# Varying an antibody Fv against a barstar domain protein

The target was a Streptomycetaceae protein containing a barstar (barnase inhibitor) domain. The site was largely helical, with acidic side chains beside small hydrophobic patches and adjoining loops.

Target sequence: MTHSERDGELTVDLRGAAVGTLEDFWDAVAAPCALPGWFGRNLDAWADALNGGGVSAVVDGHTLVVHADRRGLFAGDRPEARALAAVFEEGRHRLVVHPEGG

Starting Fv: VH: QITLKESGPTLVKPTQTLTLTCTVSGFSLTKSNIHWIRQPPGKALEWLGVILKKGVTLYNAAFMSRLTITKDNSKNQVVLTMNNMDPVDTATYYCARFFTNYGKSVYWGQGTLVTVSS VL: DIQMTQSPSSLSASVGDRVTITCKASQDVYKNLAWYQQKPGKAPKLLIYDATNLETGVPDRFSGSGYGTDFTFTISSLQPEDIATYFCQQNYTFQSTFGQGTKLEIK

A model of the two together, with the target as the first chain:
């Protein structure tokens, strides 16, 4: 996966990466989002980081855009993936799940 | 001082709609997710759903066809509505704010017992 | 759905005894497990969060251990005021699930 910063957006690209679980998702976004060591690594904690503020100055200062394939964590209608999407849908940050075969 | 308090009817007849209100104090609903949980007598707690800081809701699949959670930030209120009540829905109903990150505590309301019978 | 299987369902012990209760998750919840005390007619009281961390104001005779799927809750020296039901909660996703509880009595 890759990430970049441009025009107030922080882009994290997970396409092609092995993200099968929420735990893999936390691992993938921790460095780009400068998540502190005390980040709770659960969905209530992620909602705080994205929509509450005061968890990461990097996230607070950007619009986070995460790109993912419709595979692994994001395949099908997994409850944890729908919950993760709901957190993004609440605010300015975006999760873009690209339609792929599968 | 952070508090949550459930209010509403204590007796509901089968097929009726239950409406419970969770009134919060000491924090802003714009900054917290609120969960609804119930506990049937002598049984384990069951998660019903959550309303997120900006109003997005997620529900337990077993209840989602008859469950609605809404909120009014200006009134410090979160409202649970459950349609088509049945005696098996007899339980103590709680609203709660869960621990999410370092330095935040868990808060439960005191709970309200709802009995569903004719 | 992540199922939490708690054992034992009830337990009788003497003041001063070491008490151990276990929870097993049907899938990996990593550190996302809490232990609660519940007395009759009261809301649950948090004792342990993130599997091992003692909540503020909770006596240090209470402890938790484990990671992943297997978790243990311990009272190192049982006190009379510890009569209650104890249960675990996984909180990895928004949808928490709870153990069925262990009723603890003093004999």
């Amino acid at each position: 996966m890759t990430h970049s910063e441009r025009d107030g957006e922080l882009t994290v690209d997970l396409r092609g990466a092995a993200v099968g679980t929420l735990e893999d998702f936390w691992d993938a976004v921790a460095a780009p989002c400068a998540l502190p060591g005390w980040f709770g690594r659960n969905l209530d904690a992620w909602a705080d980081a994205l929509n509450g503020g005061g968890v990461s100055a990097v996230v607070d200062g950007h619009t986070l855009v995460v790109h993912a394939d419709r595979r692994g964590l994001f395949a099908g209608d997994r409850p944890e993936a729908r919950a993760l999407a709901a957190v993004f849908e609440e605010g300015r940050h975006r999760l873009v799940v690209h339609p792929e075969g599968g | 001082q952070i508090t949550l308090k459930e209010s509403g009817p204590t007796l509901v007849k089968p097929t009726q709609t239950l409406t419970l209100t969770c009134t919060v104090s000491g924090f802003s609903l714009t900054k917290s997710n609120i969960h609804w949980i119930r506990q049937p007598p002598g049984k384990a707690l069951e998660w019903l759903g959550v309303i997120l800081k900006k109003g997005v809701t997620l529900y337990n699949a077993a209840f989602m066809s008859r469950l609605t959670i809404t909120k009014d930030n200006s009134k410090n209120q979160v409202v649970l509505t459950m349609n088509n009540m049945d005696p098996v829905d007899t339980a103590t109903y709680y609203c709660a704010r869960f621990f999410t990150n370092y330095g935040k505590s868990v808060y439960w309301g005191q709970g309200t017992l709802v009995t569903v019978s004719s | 759905d992540i199922q939490m299987t708690q054992s034992p369902s009830s337990l009788s012990a003497s003041v001063g005894d070491r008490v151990t209760i276990t929870c097993k998750a049907s899938q990996d919840v990593y550190k996302n497990l809490a232990w609660y005390q519940q007395k009759p007619g009261k809301a649950p009281k948090l004792l342990i969060y993130d599997a091992t961390n003692l909540e503020t104001g909770v006596p240090d005779r209470f402890s938790g251990s484990g990671y992943g799927t297997d978790f243990t809750f311990t009272i190192s020296s049982l006190q009379p005021e510890d009569i209650a039901t104890y249960f675990c909660q996984q909180n990895y996703t928004f949808q928490s699930t709870f153990g069925q509880g262990t009723k603890l009595e003093i004999k």

Numbering runs sequentially along each chain; binder residues are marked VH or VL, and all others belong to the target. Every structure and outcome here was computed, and none was tested experimentally. Each design was made from, and compared with, the best one so far, called the template.

## CDR-L3 and the CDR-H2 turn

With VL Phe94 changed to Val, the Fv was predicted to bind far more weakly than the template. The phenyl ring in CDR-L3 had covered target Leu43, Asp44, Ala83 and Val87, whereas valine reached only Leu43 and Ala83. The smaller side chain probably left much of this mostly hydrophobic patch unfilled.

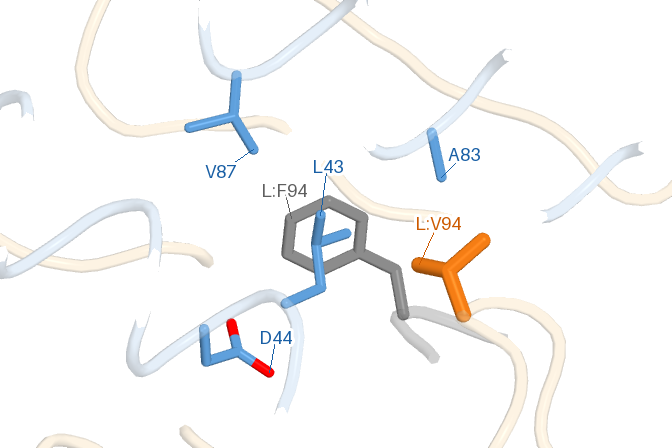
VL Phe94 to Val, with the old side chain gray, the new one orange, and target Leu43, Asp44, Ala83 and Val87 blue. These views use one predicted model apiece and draw its polar contacts as dashes; the description keeps to bonds found in a majority of the models.

For VH Lys54 to Tyr, the model indicated essentially unaltered binding, and the template stayed. This CDR-H2 position kept its packing and backbone hydrogen bond with target Glu90, while tyrosine also lay against Asn51 and bonded to its backbone. CDR-L3 picked up contacts too, yet these additions brought no clear advantage.

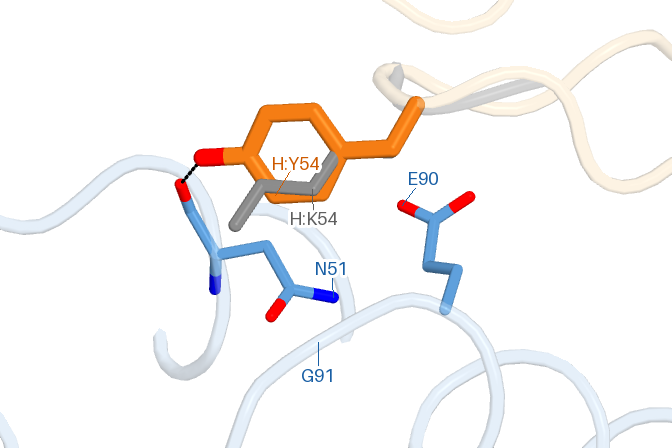
VH Lys54 to Tyr, beside target Asn51, Glu90 and Gly91.

Swapped into the template, VL Asn91 to Val made little difference to computed binding and was not kept. Both side chains only grazed target Asn42, so this CDR-L3 position apparently had little direct interaction to gain or lose.

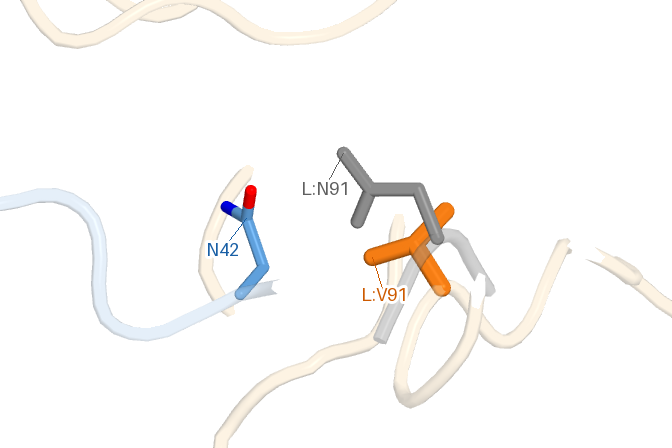
VL Asn91 to Val, near target Asn42.

The prediction for VH Val56 to Lys placed it above the template. Lysine preserved the packing and backbone hydrogen bond with target Glu90, and added contact with Ala86 and a salt bridge to Glu89. A long aliphatic stem ending in a positive charge plausibly suited this acidic helix. Elsewhere, VH Lys31 gained a hydrogen bond to the backbone of target Gly52, and VH Lys53 reached target Ala47. This design became the template.

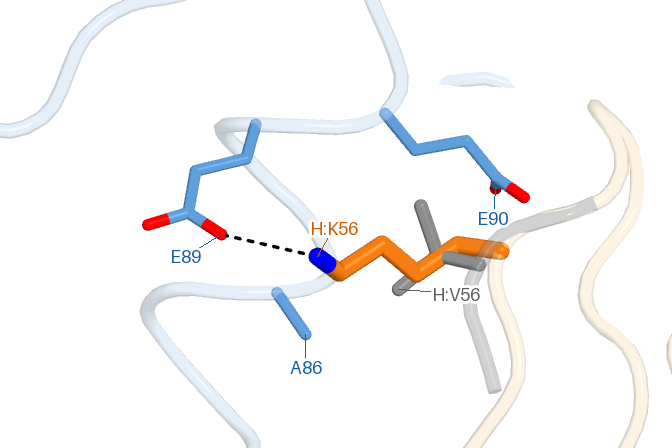
VH Val56 to Lys, with target Ala86, Glu89 and Glu90.

## The CDR-H1 edge and the CDR-L3 patch

Changing VH Thr30 to Glu lowered predicted affinity. Threonine, in CDR-H1, had only brushed target Asn51, and glutamate found no lasting partner. The neighbouring VH Lys31 lost its bond to target Gly52, although VH Asn101 gained one to target Asp48. The cost may therefore have been indirect, through the shape of the loop.

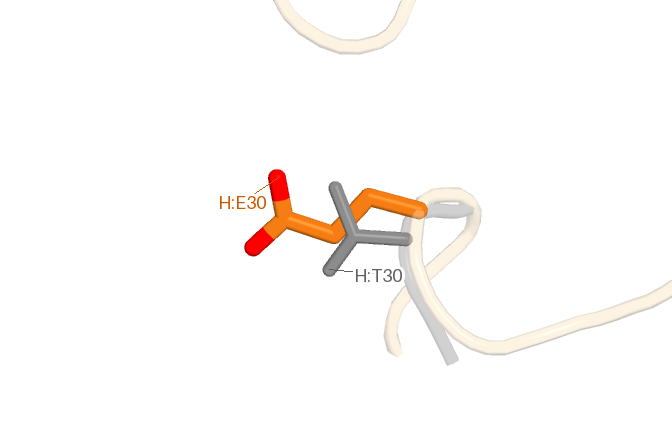
VH Thr30 to Glu, with no target residue close enough to draw.

The design carrying VL Phe94 to Leu underperformed the template in modelled binding. Leucine held on to target Leu43 and Asp44 but gave up Ala83 and Val87. As with valine, hydrophobicity alone seemed insufficient without the breadth of the ring, which spanned two helices.

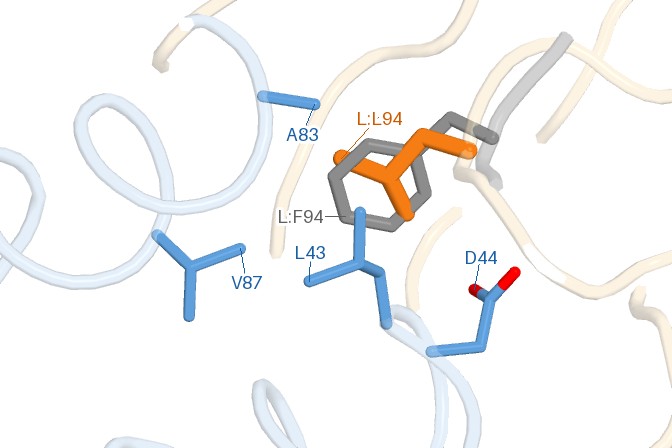
VL Phe94 to Leu, with target Leu43, Asp44, Ala83 and Val87.

Set against the template, VH Thr30 to Val was expected to bind more weakly. Valine made no persistent target contact, and again VH Lys31 lost its bond to target Gly52 while VH Asn101 gained one to target Asp48. Because valine is neutral and close to threonine in shape, neither charge nor size explained both losses here. The threonine hydroxyl may have helped organise CDR-H1.

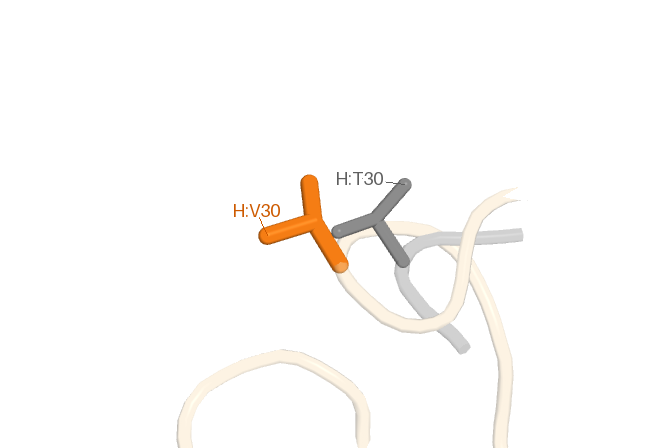
VH Thr30 to Val, with no target residue within drawing range.

## CDR-H2 and CDR-H3 along the acidic helices

The calculation for VH Lys56 to Asn returned impaired binding. Asparagine retained the contacts with target Glu90 and hydrogen-bonded to the backbone of Ala86, but the Glu89 salt bridge and the packing against Ala86 disappeared. A short, neutral amide apparently could not replace lysine's reach and charge.

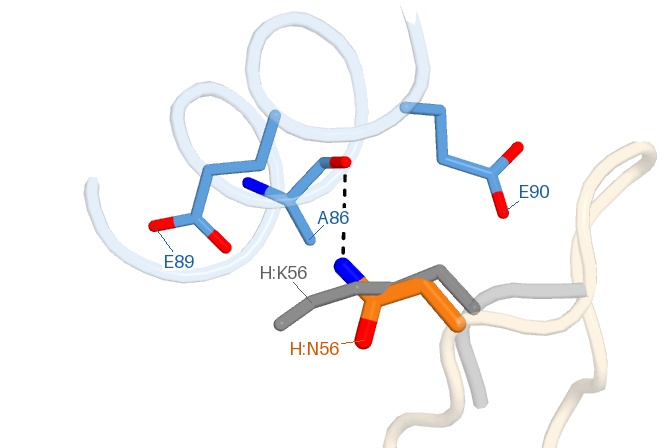
VH Lys56 to Asn, beside target Ala86, Glu89 and Glu90.

Introduced into CDR-H3, VH Phe99 to Asp left predicted binding about the same and was not carried forward. The ring had merely skimmed target Gly40, Asn42 and Asp44; aspartate put a negative charge near Asp48. VH Thr100 gained contacts with target Asn42 and Ala45, while VH Lys53 lost target Ala47. The gains may have offset that loss and any repulsion.

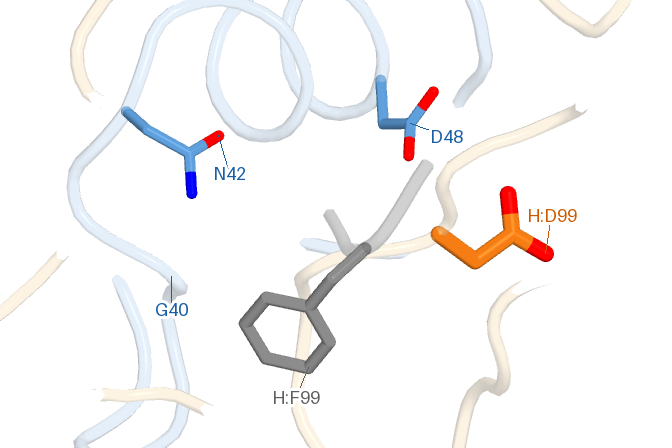
VH Phe99 to Asp, with target Gly40, Asn42 and Asp48.

Modelling put VH Leu52 to Ile far below the template. In this template leucine rested against target Glu90, and isoleucine touched both Glu90 and Ala86, so the local contacts did not explain the drop. Branching nearer the backbone might have disturbed CDR-H2 and its surroundings: VH Leu58 lost target Ala86, and VH Lys31 lost its bond to target Gly52.

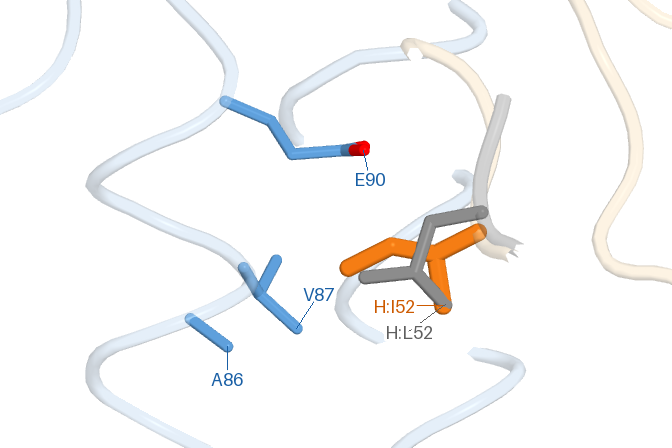
VH Leu52 to Ile, with target Ala86, Val87 and Glu90.

The effect of VH Lys53 to Met was to raise predicted affinity. Methionine gave up a salt bridge to target Asp48, but kept the packing against Ala47, Asp48, Asn51 and Gly52 and the backbone bond to Glu90. VH Asn101 meanwhile gained a hydrogen bond to target Asp48. Methionine probably filled the same space without the cost of stripping water from a charged group. The change joined VH Lys56 in the template.

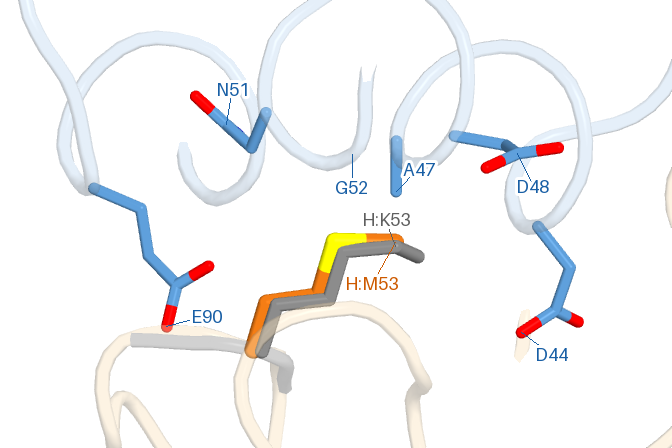
VH Lys53 to Met, among target Ala47, Asp48, Asn51, Gly52 and Glu90.

## The CDR-L1 edge

The Fv bearing VL Tyr30 to Phe outperformed the template in computed binding and took its place. Both rings lay against target Thr21 and Glu23, so the contacts offered no explanation. The hydroxyl had made no hydrogen bond to the target, and removing it may have made the ring easier to bury.

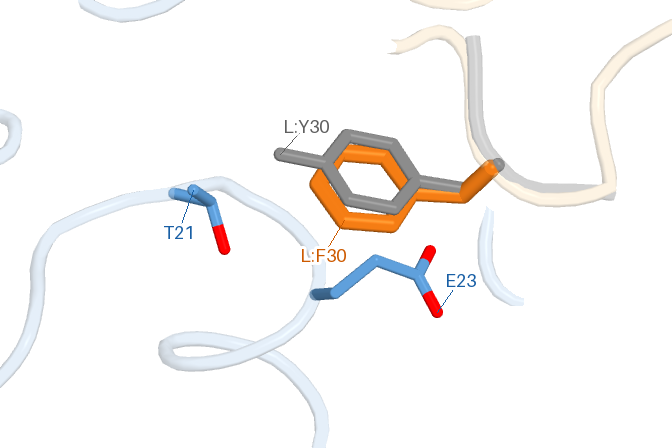
VL Tyr30 to Phe, beside target Thr21 and Glu23.

## The VH loops facing Glu90 and Asp44

Compared with that template, VH Leu52 to His was predicted to bind far more weakly. Leucine had now been touching both target Ala86 and Glu90, and histidine kept only Glu90. VH Met53 also lost target Asp48, though VH Lys54 gained target Asn51. A flat, polar ring was probably a poor fit for leucine's space.

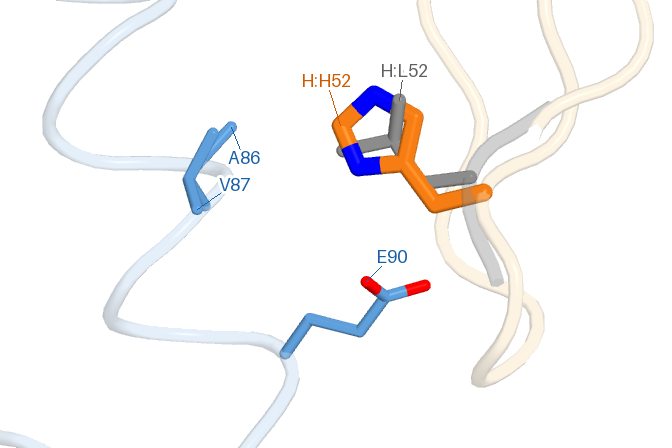
VH Leu52 to His, with target Ala86, Val87 and Glu90.

For VH Thr100 to His, the model gave roughly unchanged binding, so threonine stayed. It had packed against target Asp44, whereas histidine made no stable contact, suggesting that this CDR-H3 interaction contributed little.

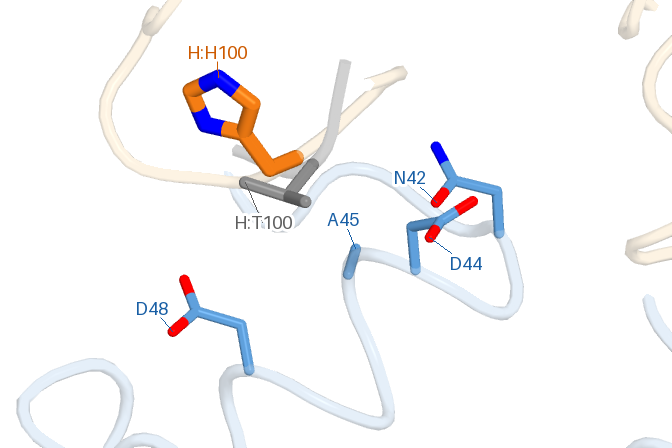
VH Thr100 to His, with target Asn42, Asp44, Ala45 and Asp48.

Placed in the template, VH Leu52 to Arg severely impaired predicted binding. Arginine formed a salt bridge with target Glu90 but lost Ala86. VH Met53 and VH Gly55 both lost their backbone bonds to target Glu90, and VH Lys56 no longer touched target Ala86. New packing by VH Asn101 and VL Thr93 did not compensate. Like isoleucine and histidine, arginine seemed the wrong shape to seat this loop.

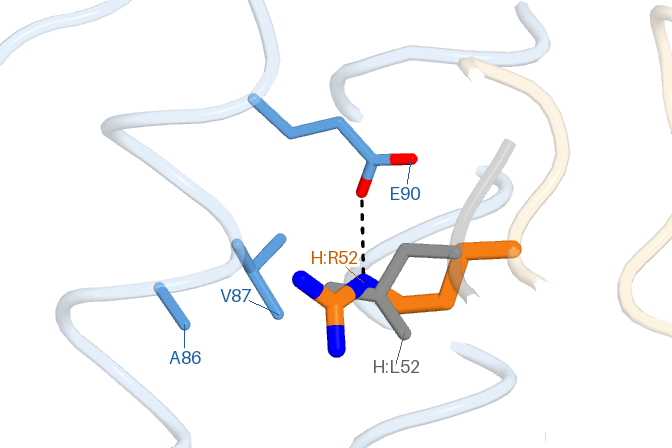
VH Leu52 to Arg, with target Ala86, Val87 and Glu90.

## The whole interface

The best design combined VH Val56 to Lys, VH Lys53 to Met and VL Tyr30 to Phe. It was predicted to bind far better than the starting Fv, and its interface was modelled with confidence.

Final Fv: VH: QITLKESGPTLVKPTQTLTLTCTVSGFSLTKSNIHWIRQPPGKALEWLGVILMKGKTLYNAAFMSRLTITKDNSKNQVVLTMNNMDPVDTATYYCARFFTNYGKSVYWGQGTLVTVSS VL: DIQMTQSPSSLSASVGDRVTITCKASQDVFKNLAWYQQKPGKAPKLLIYDATNLETGVPDRFSGSGYGTDFTFTISSLQPEDIATYFCQQNYTFQSTFGQGTKLEIK

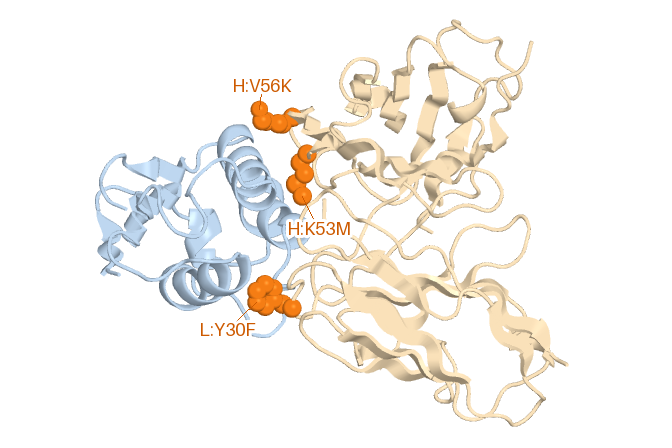
The final complex, with the target pale blue, the binder pale orange, and side chains that differ from the start as orange spheres.

The predictions favored a CDR-H2 turn whose backbone gripped target Glu90, with leucine at VH 52, a long, neutral methionine at VH 53, and lysine at VH 56 reaching target Glu89. They also favored phenylalanine at VL 94, spanning target Leu43 and Val87, and at VL 30, against target Thr21 and Glu23. VH Asn33 and VH His35 hydrogen-bonded to target Asp44 in both the starting and final models, but were never varied.

The changes to avoid, on these predictions, were smaller aliphatic residues at VL 94 and replacements for VH Leu52 or VH Thr30, even though the latter scarcely met the target. Acidic as the site was, the model favored positive charge only selectively, and close-fitting side chains with intact backbone hydrogen bonds appeared to matter more than an extra salt bridge.